Client: The target is the glucose-specific EIIA component of the PTS system from Enterobacterales.

Target sequence: MTVAPASANDILAPMSGSVIALEQVPDSTFASGLLGKGVAIIPAVGQVIAPFPGEVASLFQTKHAIGLQSDSGIELLIHVGIDTVKLDGVPFTAHVKEGDRVQAGDLLIEFDRQAILDAGYDLATPIIISNSDDYREIDTVASSTVEAGQPLLSVSH

Starting binder: MSEEIKKALRRFRKKYSGNRLFSNIYKRAEQEDDPEKLYLLLKGALSFAKDNPRAFPDKEDIKILEKLKKAVEEYIKKQNQ

Folding the sequences together gives this model.
Amino acid sequence: MTVAPASANDILAPMSGSVIALEQVPDSTFASGLLGKGVAIIPAVGQVIAPFPGEVASLFQTKHAIGLQSDSGIELLIHVGIDTVKLDGVPFTAHVKEGDRVQAGDLLIEFDRQAILDAGYDLATPIIISNSDDYREIDTVASSTVEAGQPLLSVSH
Amino acid sequence: MSEEIKKALRRFRKKYSGNRLFSNIYKRAEQEDDPEKLYLLLKGALSFAKDNPRAFPDKEDIKILEKLKKAVEEYIKKQNQ
Repeated sequence: MTVAPASANDILAPMSGSVIALEQVPDSTFASGLLGKGVAIIPAVGQVIAPFPGEVASLFQTKHAIGLQSDSGIELLIHVGIDTVKLDGVPFTAHVKEGDRVQAGDLLIEFDRQAILDAGYDLATPIIISNSDDYREIDTVASSTVEAGQPLLSVSH
Repeated sequence: MSEEIKKALRRFRKKYSGNRLFSNIYKRAEQEDDPEKLYLLLKGALSFAKDNPRAFPDKEDIKILEKLKKAVEEYIKKQNQ
């Protein structure tokens, strides 16, 4: 896996897949931007990697979602799939815990894509800057597909 | 929409200020005047709180969030009648 050189303002793709607008996620709270601005990825691979150097701020109990804080102050929520909390953590394995330091490219969460699909759940994965109000602009720098570790989002003050 | 709801959200923002995901949600909810959007924020806050017991250990606060969400939902229903 190749990790692109990161600047303090970069958010690398935490998963490989199709990039869709956050407004296309089938969950009104995510799609409305109320939790922050960002995009979603429909994952092609069952892995979530760290998008920047930082810390694990929150690891949800069922391990389907993780909150990160970058060394530059970006607060990011990665929420694997929609309503996937209802799977009670079964398809998810965490490789980190709350408080851990991470480097870009570090494996955070593995998940069984097919098990989630077989259970009838959508894989669309919101990637949300929860402190979006701290930034003047948030740009999507990826095209319609992305490989994990390549540029996804950039923030500007 | 109710000053009591805003007071509760202000208290939650202060109480959970050490968890930036929760404090950001409560801050946005405190400032939200559209009841449909407020409902969505409360729904998200409740879901996240239930799945983060270390960050949100007080079970009475979960009950308060449930009551706030229901109150906003009932307000929306009355507006639509």

Consultant: All structures and binding outcomes here are computed predictions, not measurements.

Client: What happens with tyrosine in place of the binder's Asn24 and alanine in place of Gly44?

Consultant: This is a better predicted binder, and it becomes the reference. In helix 2, Asn24 hydrogen-bonds to the target's Glu75 and Ser130 backbone; tyrosine instead lies against Ser130 and Asn131 and hydrogen-bonds to Asp134. In helix 3, alanine reaches the target's Leu35, where glycine makes no steady contact. Arg20 loses its salt bridge and Leu40 a backbone hydrogen bond. Added packing may outweigh those losses, though this mutant cannot divide the credit.

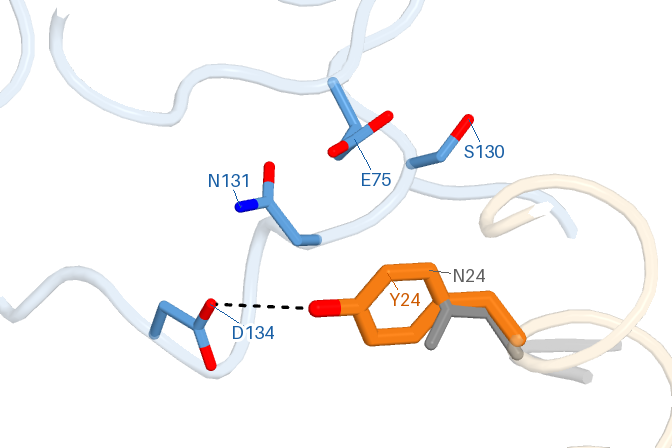
Tyrosine (orange) in place of Asn24 (gray), with the target's Glu75, Ser130, Asn131 and Asp134 in blue. Each close-up shows one of several predicted models, with close polar atoms joined by dashes; the text follows the consensus of the predictions, so the two can differ.

Client: And tyrosine in place of Arg20, with methionine in place of Phe48?

Consultant: Predicted affinity falls sharply. Arg20, in a loop, rests against the target's Glu75; tyrosine adds contacts, including hydrogen bonds to the backbone of Leu68 and Leu76. But Phe48 in helix 3 spans the target's Leu35, Phe60 and Leu77, while methionine reaches only Phe60. That lost hydrophobic coverage is a plausible cause.

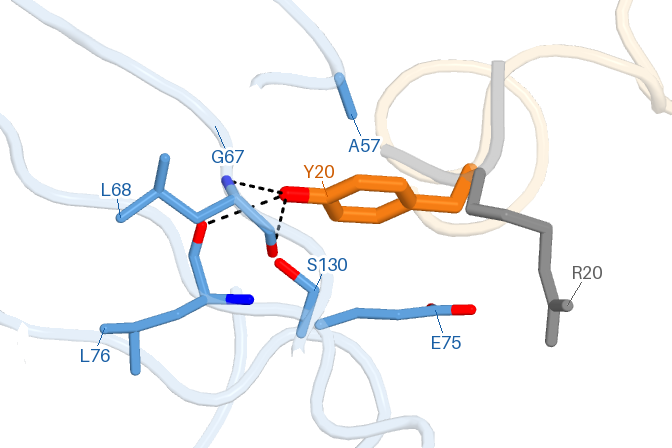
Tyrosine in place of Arg20, near the target's Leu68, Glu75 and Leu76.

Client: What about asparagine in place of Leu40?

Consultant: The mutant is a much poorer predicted binder. This helix 3 leucine sits against the target's Ser28, Thr29 and Leu34, whereas asparagine only grazes the latter two. A polar amide probably cannot replace that nonpolar packing, even with Arg20's salt bridge restored.

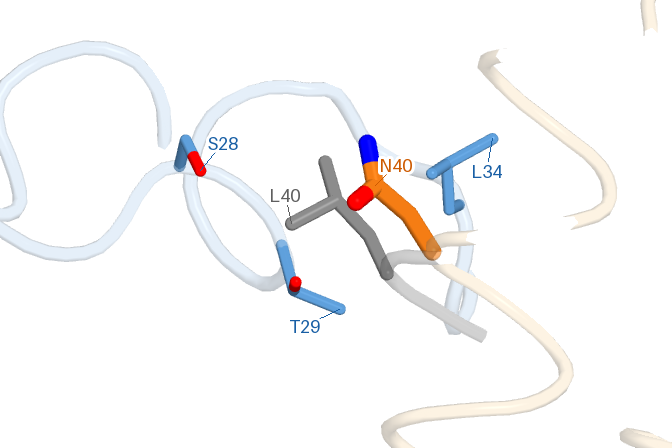
Asparagine in place of Leu40, beside the target's Ser28, Thr29 and Leu34.

Client: Phenylalanine in place of Arg28, together with threonine in place of Asn52?

Consultant: The pair is computed to be unfavorable. In helix 2, Arg28 just brushes the target's Leu34, while phenylalanine packs against Leu35. Loop position 52 touches the target's Phe60 either way. Binder residues Arg20 and Arg54 also gain interactions, so the contacts do not explain the decline.

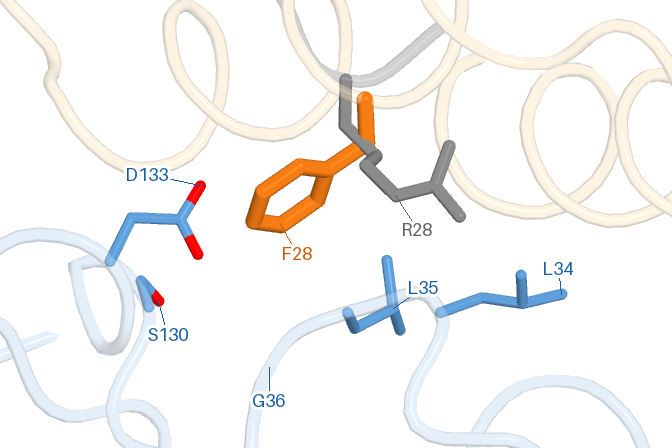
Phenylalanine in place of Arg28, near the target's Leu34, Leu35 and Asp133.

Client: How does asparagine in place of Leu41 fare?

Consultant: Predicted affinity is far lower. Leu41, in helix 3, meets the target's Leu34, and with asparagine there is no reliable model of the complex. A polar group likely suits that greasy neighbor poorly.

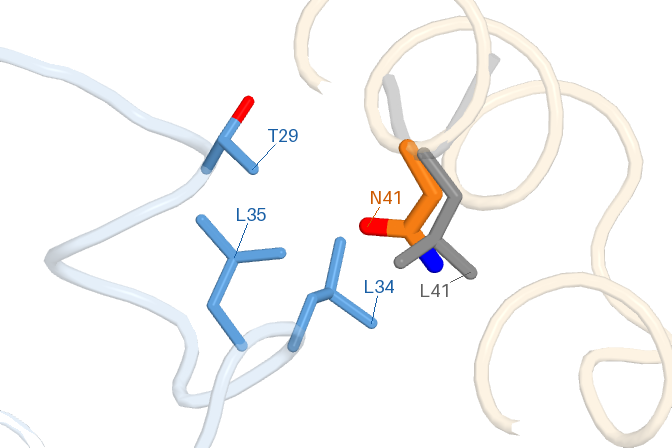
Asparagine in place of Leu41, overlaid on the reference pose by the target's Thr29, Leu34 and Leu35.

Client: And lysine in place of Ile25?

Consultant: That makes a far poorer predicted binder. Both residues reach the target's Leu35 from helix 2, but the binder's Phe48 now loses its hold on that leucine. A charge beside the hydrophobic cluster may disturb it, and Arg20's regained salt bridge does not compensate.

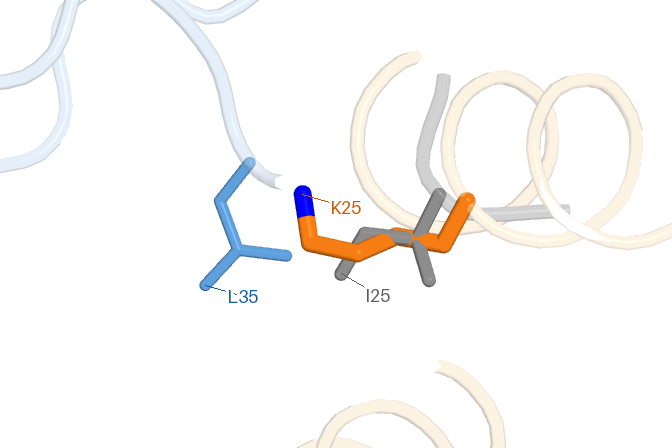
Lysine in place of Ile25, next to the target's Leu35.

Client: Suppose we have asparagine in place of Tyr24 and tyrosine in place of Ile25?

Consultant: Predicted affinity is about the same, so the reference stays. Asn24 still touches the target's Ser130 and Asn131, hydrogen-bonding to Ser130 rather than Asp134. Tyr25 keeps the contact with the target's Leu35, bonds to its backbone and reaches Ser130. Arg20 and Arg28 also gain polar contacts, while Leu40 leaves the target's Ser28. Gains and losses may simply cancel.

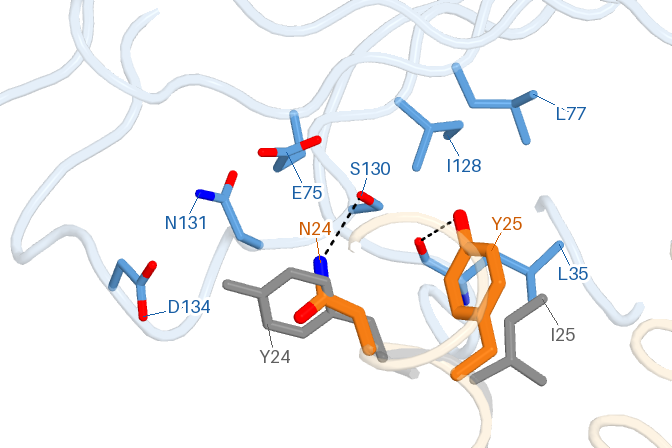
Asparagine in place of Tyr24 and tyrosine in place of Ile25, near the target's Leu35, Ser130, Asn131 and Asp134.

Client: What does aspartate in place of Glu32 do?

Consultant: It is computed to be strongly unfavorable. This loop glutamate hardly reaches the target's Leu34, yet shortening it by one carbon leaves the binder's placement uncertain. So faint a contact does not account for the result.

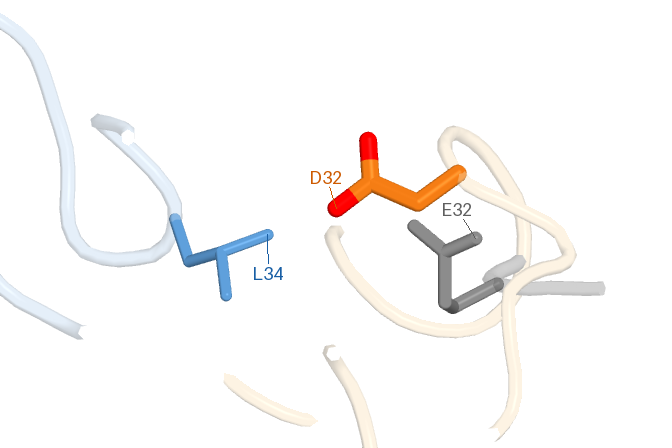
Aspartate in place of Glu32, overlaid on the reference pose near the target's Leu34.

Client: Glutamate in place of Arg20, plus aspartate in place of Asn52?

Consultant: Predicted affinity falls steeply, and no dependable pose emerges. In the reference, these loop residues touch the target's Glu75 and Phe60, respectively. Glu20 could repel Glu75, and Asp52 could be uncomfortable by the nonpolar ring or the target's Glu98. Either or both may be responsible.

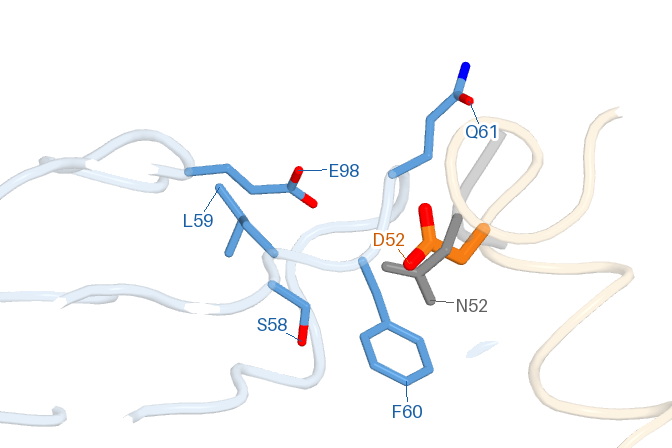
Aspartate in place of Asn52, with the target's Phe60, Gln61 and Glu98.

Client: How about serine in place of Phe48?

Consultant: This is a much poorer predicted binder, with no convincing bound arrangement. A small, polar serine presumably cannot cover the target's Leu35, Phe60 and Leu77 as the ring does. As a lone change, it shows that this position matters in its own right.

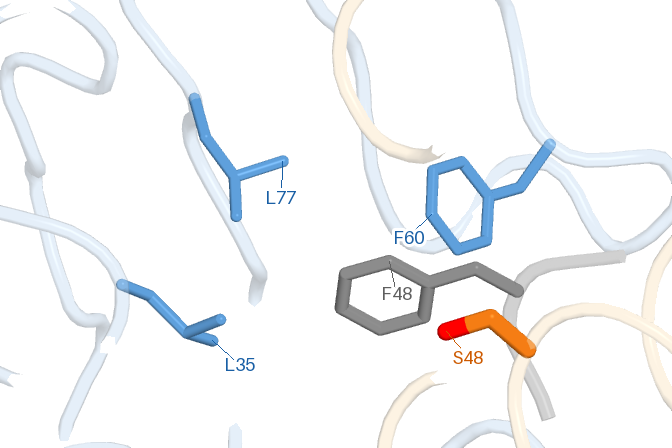
Serine in place of Phe48, facing the target's Leu35, Phe60 and Leu77.

Client: Phenylalanine in place of Leu41, with glutamate in place of Asn52?

Consultant: Together they are computed to be highly unfavorable. The originals contact the target's Leu34 and Phe60, but the mutant cannot be placed reliably. The ring may be too bulky beside Leu34, or the acid unwelcome near Phe60; the two effects cannot be separated.

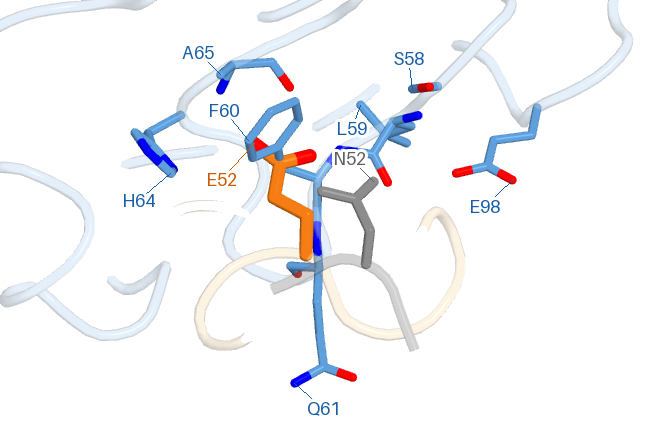
Glutamate in place of Asn52, overlaid on the reference pose near the target's Phe60, Gln61 and Glu98.

Client: And valine in place of both Leu41 and Phe48?

Consultant: Predicted affinity is much lower, and the pose is unresolved. Valine is hydrophobic but short, so it may fail to reach the target's Leu34 from position 41, or to span Leu35, Phe60 and Leu77 from position 48. The serine result makes the missing ring a reasonable suspect.

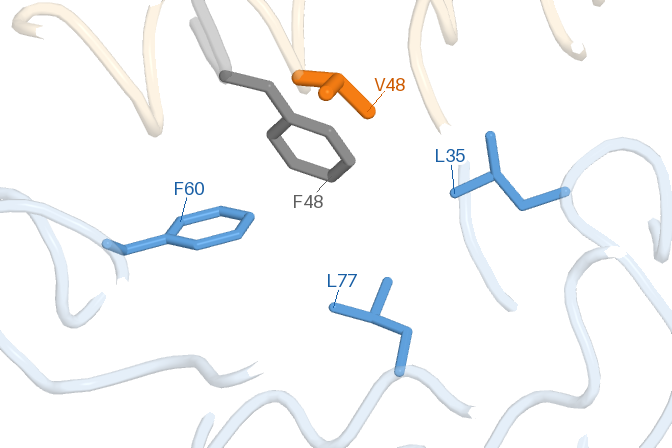
Valine in place of Phe48, opposite the target's Leu35, Phe60 and Leu77.

Client: What about phenylalanine in place of Leu40 and aspartate in place of Asn52?

Consultant: Predicted affinity falls a long way, leaving no trustworthy pose. A ring may crowd the target's Ser28, Thr29 and Leu34, where leucine fits. Every mutant so far with an acid at 52, beside the target's Phe60, fares badly, but each carries a second change.

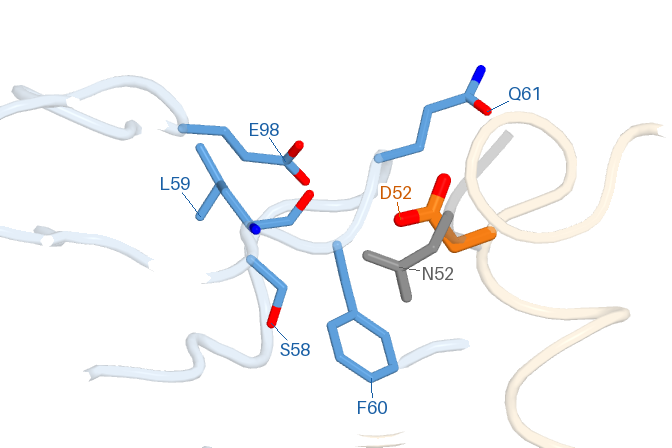
Aspartate in place of Asn52, near the target's Ser58, Phe60 and Glu98.

Client: Lysine in place of Arg20, along with glutamine in place of Asp51?

Consultant: Predicted affinity is essentially unchanged. Lysine keeps the positive charge against the target's Glu75. In helix 3, glutamine preserves Asp51's hydrogen bonds to the target's Gln61 backbone and Thr62, and adds contact with His64 and Val85. Leu40 slips off the target's Ser28. The preserved bonding may matter more than the charge at 51.

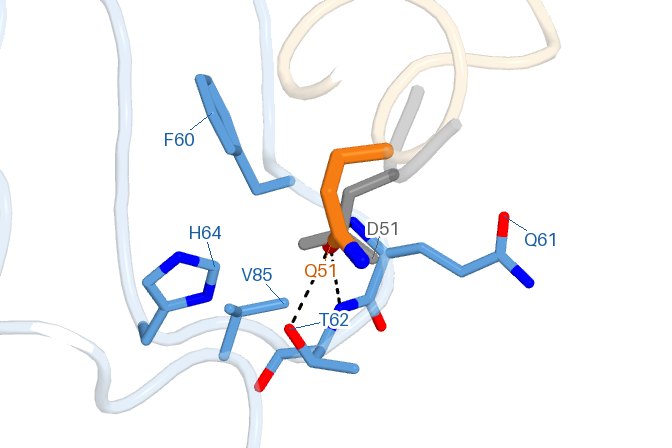
Glutamine in place of Asp51, among the target's Phe60, Gln61, Thr62, His64 and Val85.

Client: What happens with glycine in place of Ala44?

Consultant: The mutant is a far poorer predicted binder, with no secure pose. Glycine removes the methyl group that meets the target's Leu35, and it may also loosen helix 3. This isolates alanine's contribution, at least with Tyr24 present.

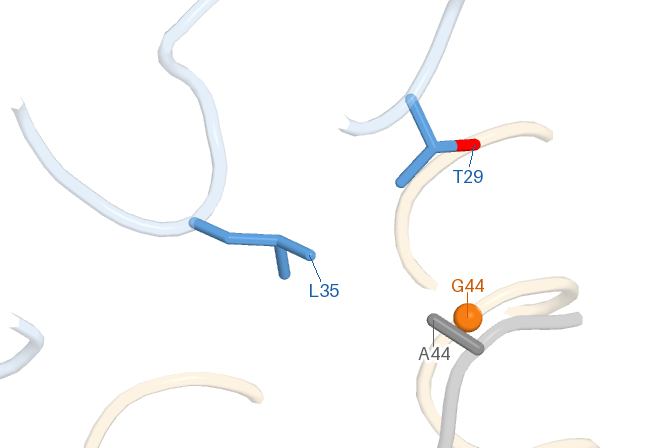
Glycine in place of Ala44, by the target's Thr29 and Leu35.

Client: And histidine in place of Arg20?

Consultant: The change is computed to be roughly neutral. Histidine stays against the target's Glu75 and adds a hydrogen bond to it, suggesting that this loop position accepts different polar partners for that acid.

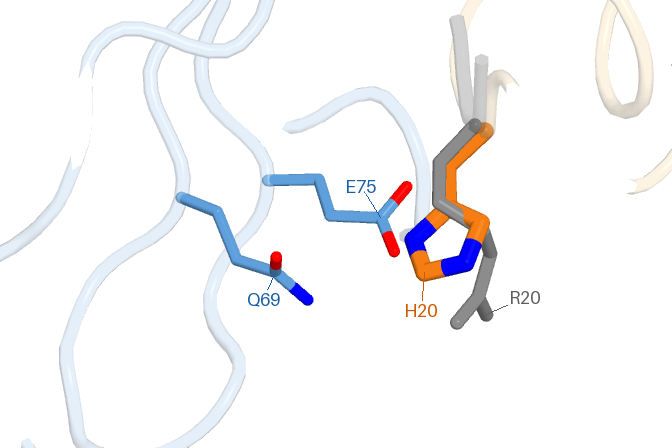
Histidine in place of Arg20, beside the target's Gln69 and Glu75.

Client: How does isoleucine in place of Leu41 fare?

Consultant: Predicted affinity rises, and this mutant becomes the reference. Isoleucine touches the target's Leu34 just as leucine does. Elsewhere, Arg28 gains a hydrogen bond to the target's Ser130 backbone and a salt bridge with Asp133, while Ile25 loses contact with the target's Leu35, and Leu40 with Ser28. The different branching may shift the helices enough to favor Arg28's interactions.

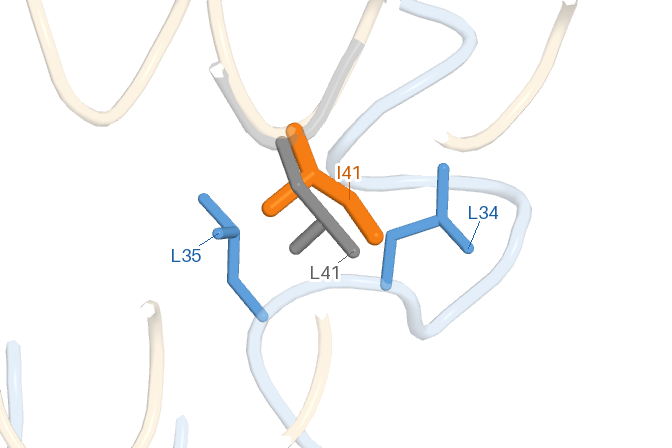
Isoleucine in place of Leu41, next to the target's Leu34 and Leu35.

Client: Which design is best overall?

Consultant: The one carrying Tyr24, Ile41 and Ala44. Its predicted affinity is far higher than the starting binder's, and its interface is modelled with confidence.

Final sequence: MSEEIKKALRRFRKKYSGNRLFSYIYKRAEQEDDPEKLYLILKAALSFAKDNPRAFPDKEDIKILEKLKKAVEEYIKKQNQ

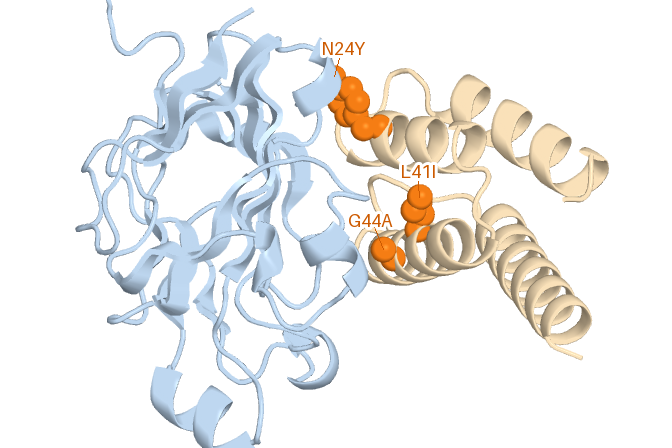
The whole final complex, with the target pale blue, the binder pale orange and side chains that differ from the start as orange spheres.

Client: So what does this target want from a binder?

Consultant: The predictions favor a closely fitted hydrophobic face on helix 3. That means leucine at 40 against the target's Thr29 and Leu34, isoleucine at 41 against Leu34, alanine at 44 against Leu35, and phenylalanine at 48 across Leu35, Phe60 and Leu77.

Around that face, they favor polar partners. In the best design, the binder's Arg28 pairs with the target's Asp133, Tyr24 lies over Glu75, Ser130 and Asn131, and Asp51 hydrogen-bonds to Gln61 and Thr62. Arg20 meets the target's Gln69 and Glu75. Histidine is tolerated there, as is lysine when paired with glutamine at 51.

They disfavor small or polar replacements at 40, 41 and 48, glycine at 44, lysine at 25 and, for unclear reasons, aspartate at 32. Acids at 20 or 52 and rings at 28, 40 or 41 also look risky, though that evidence comes only from paired changes.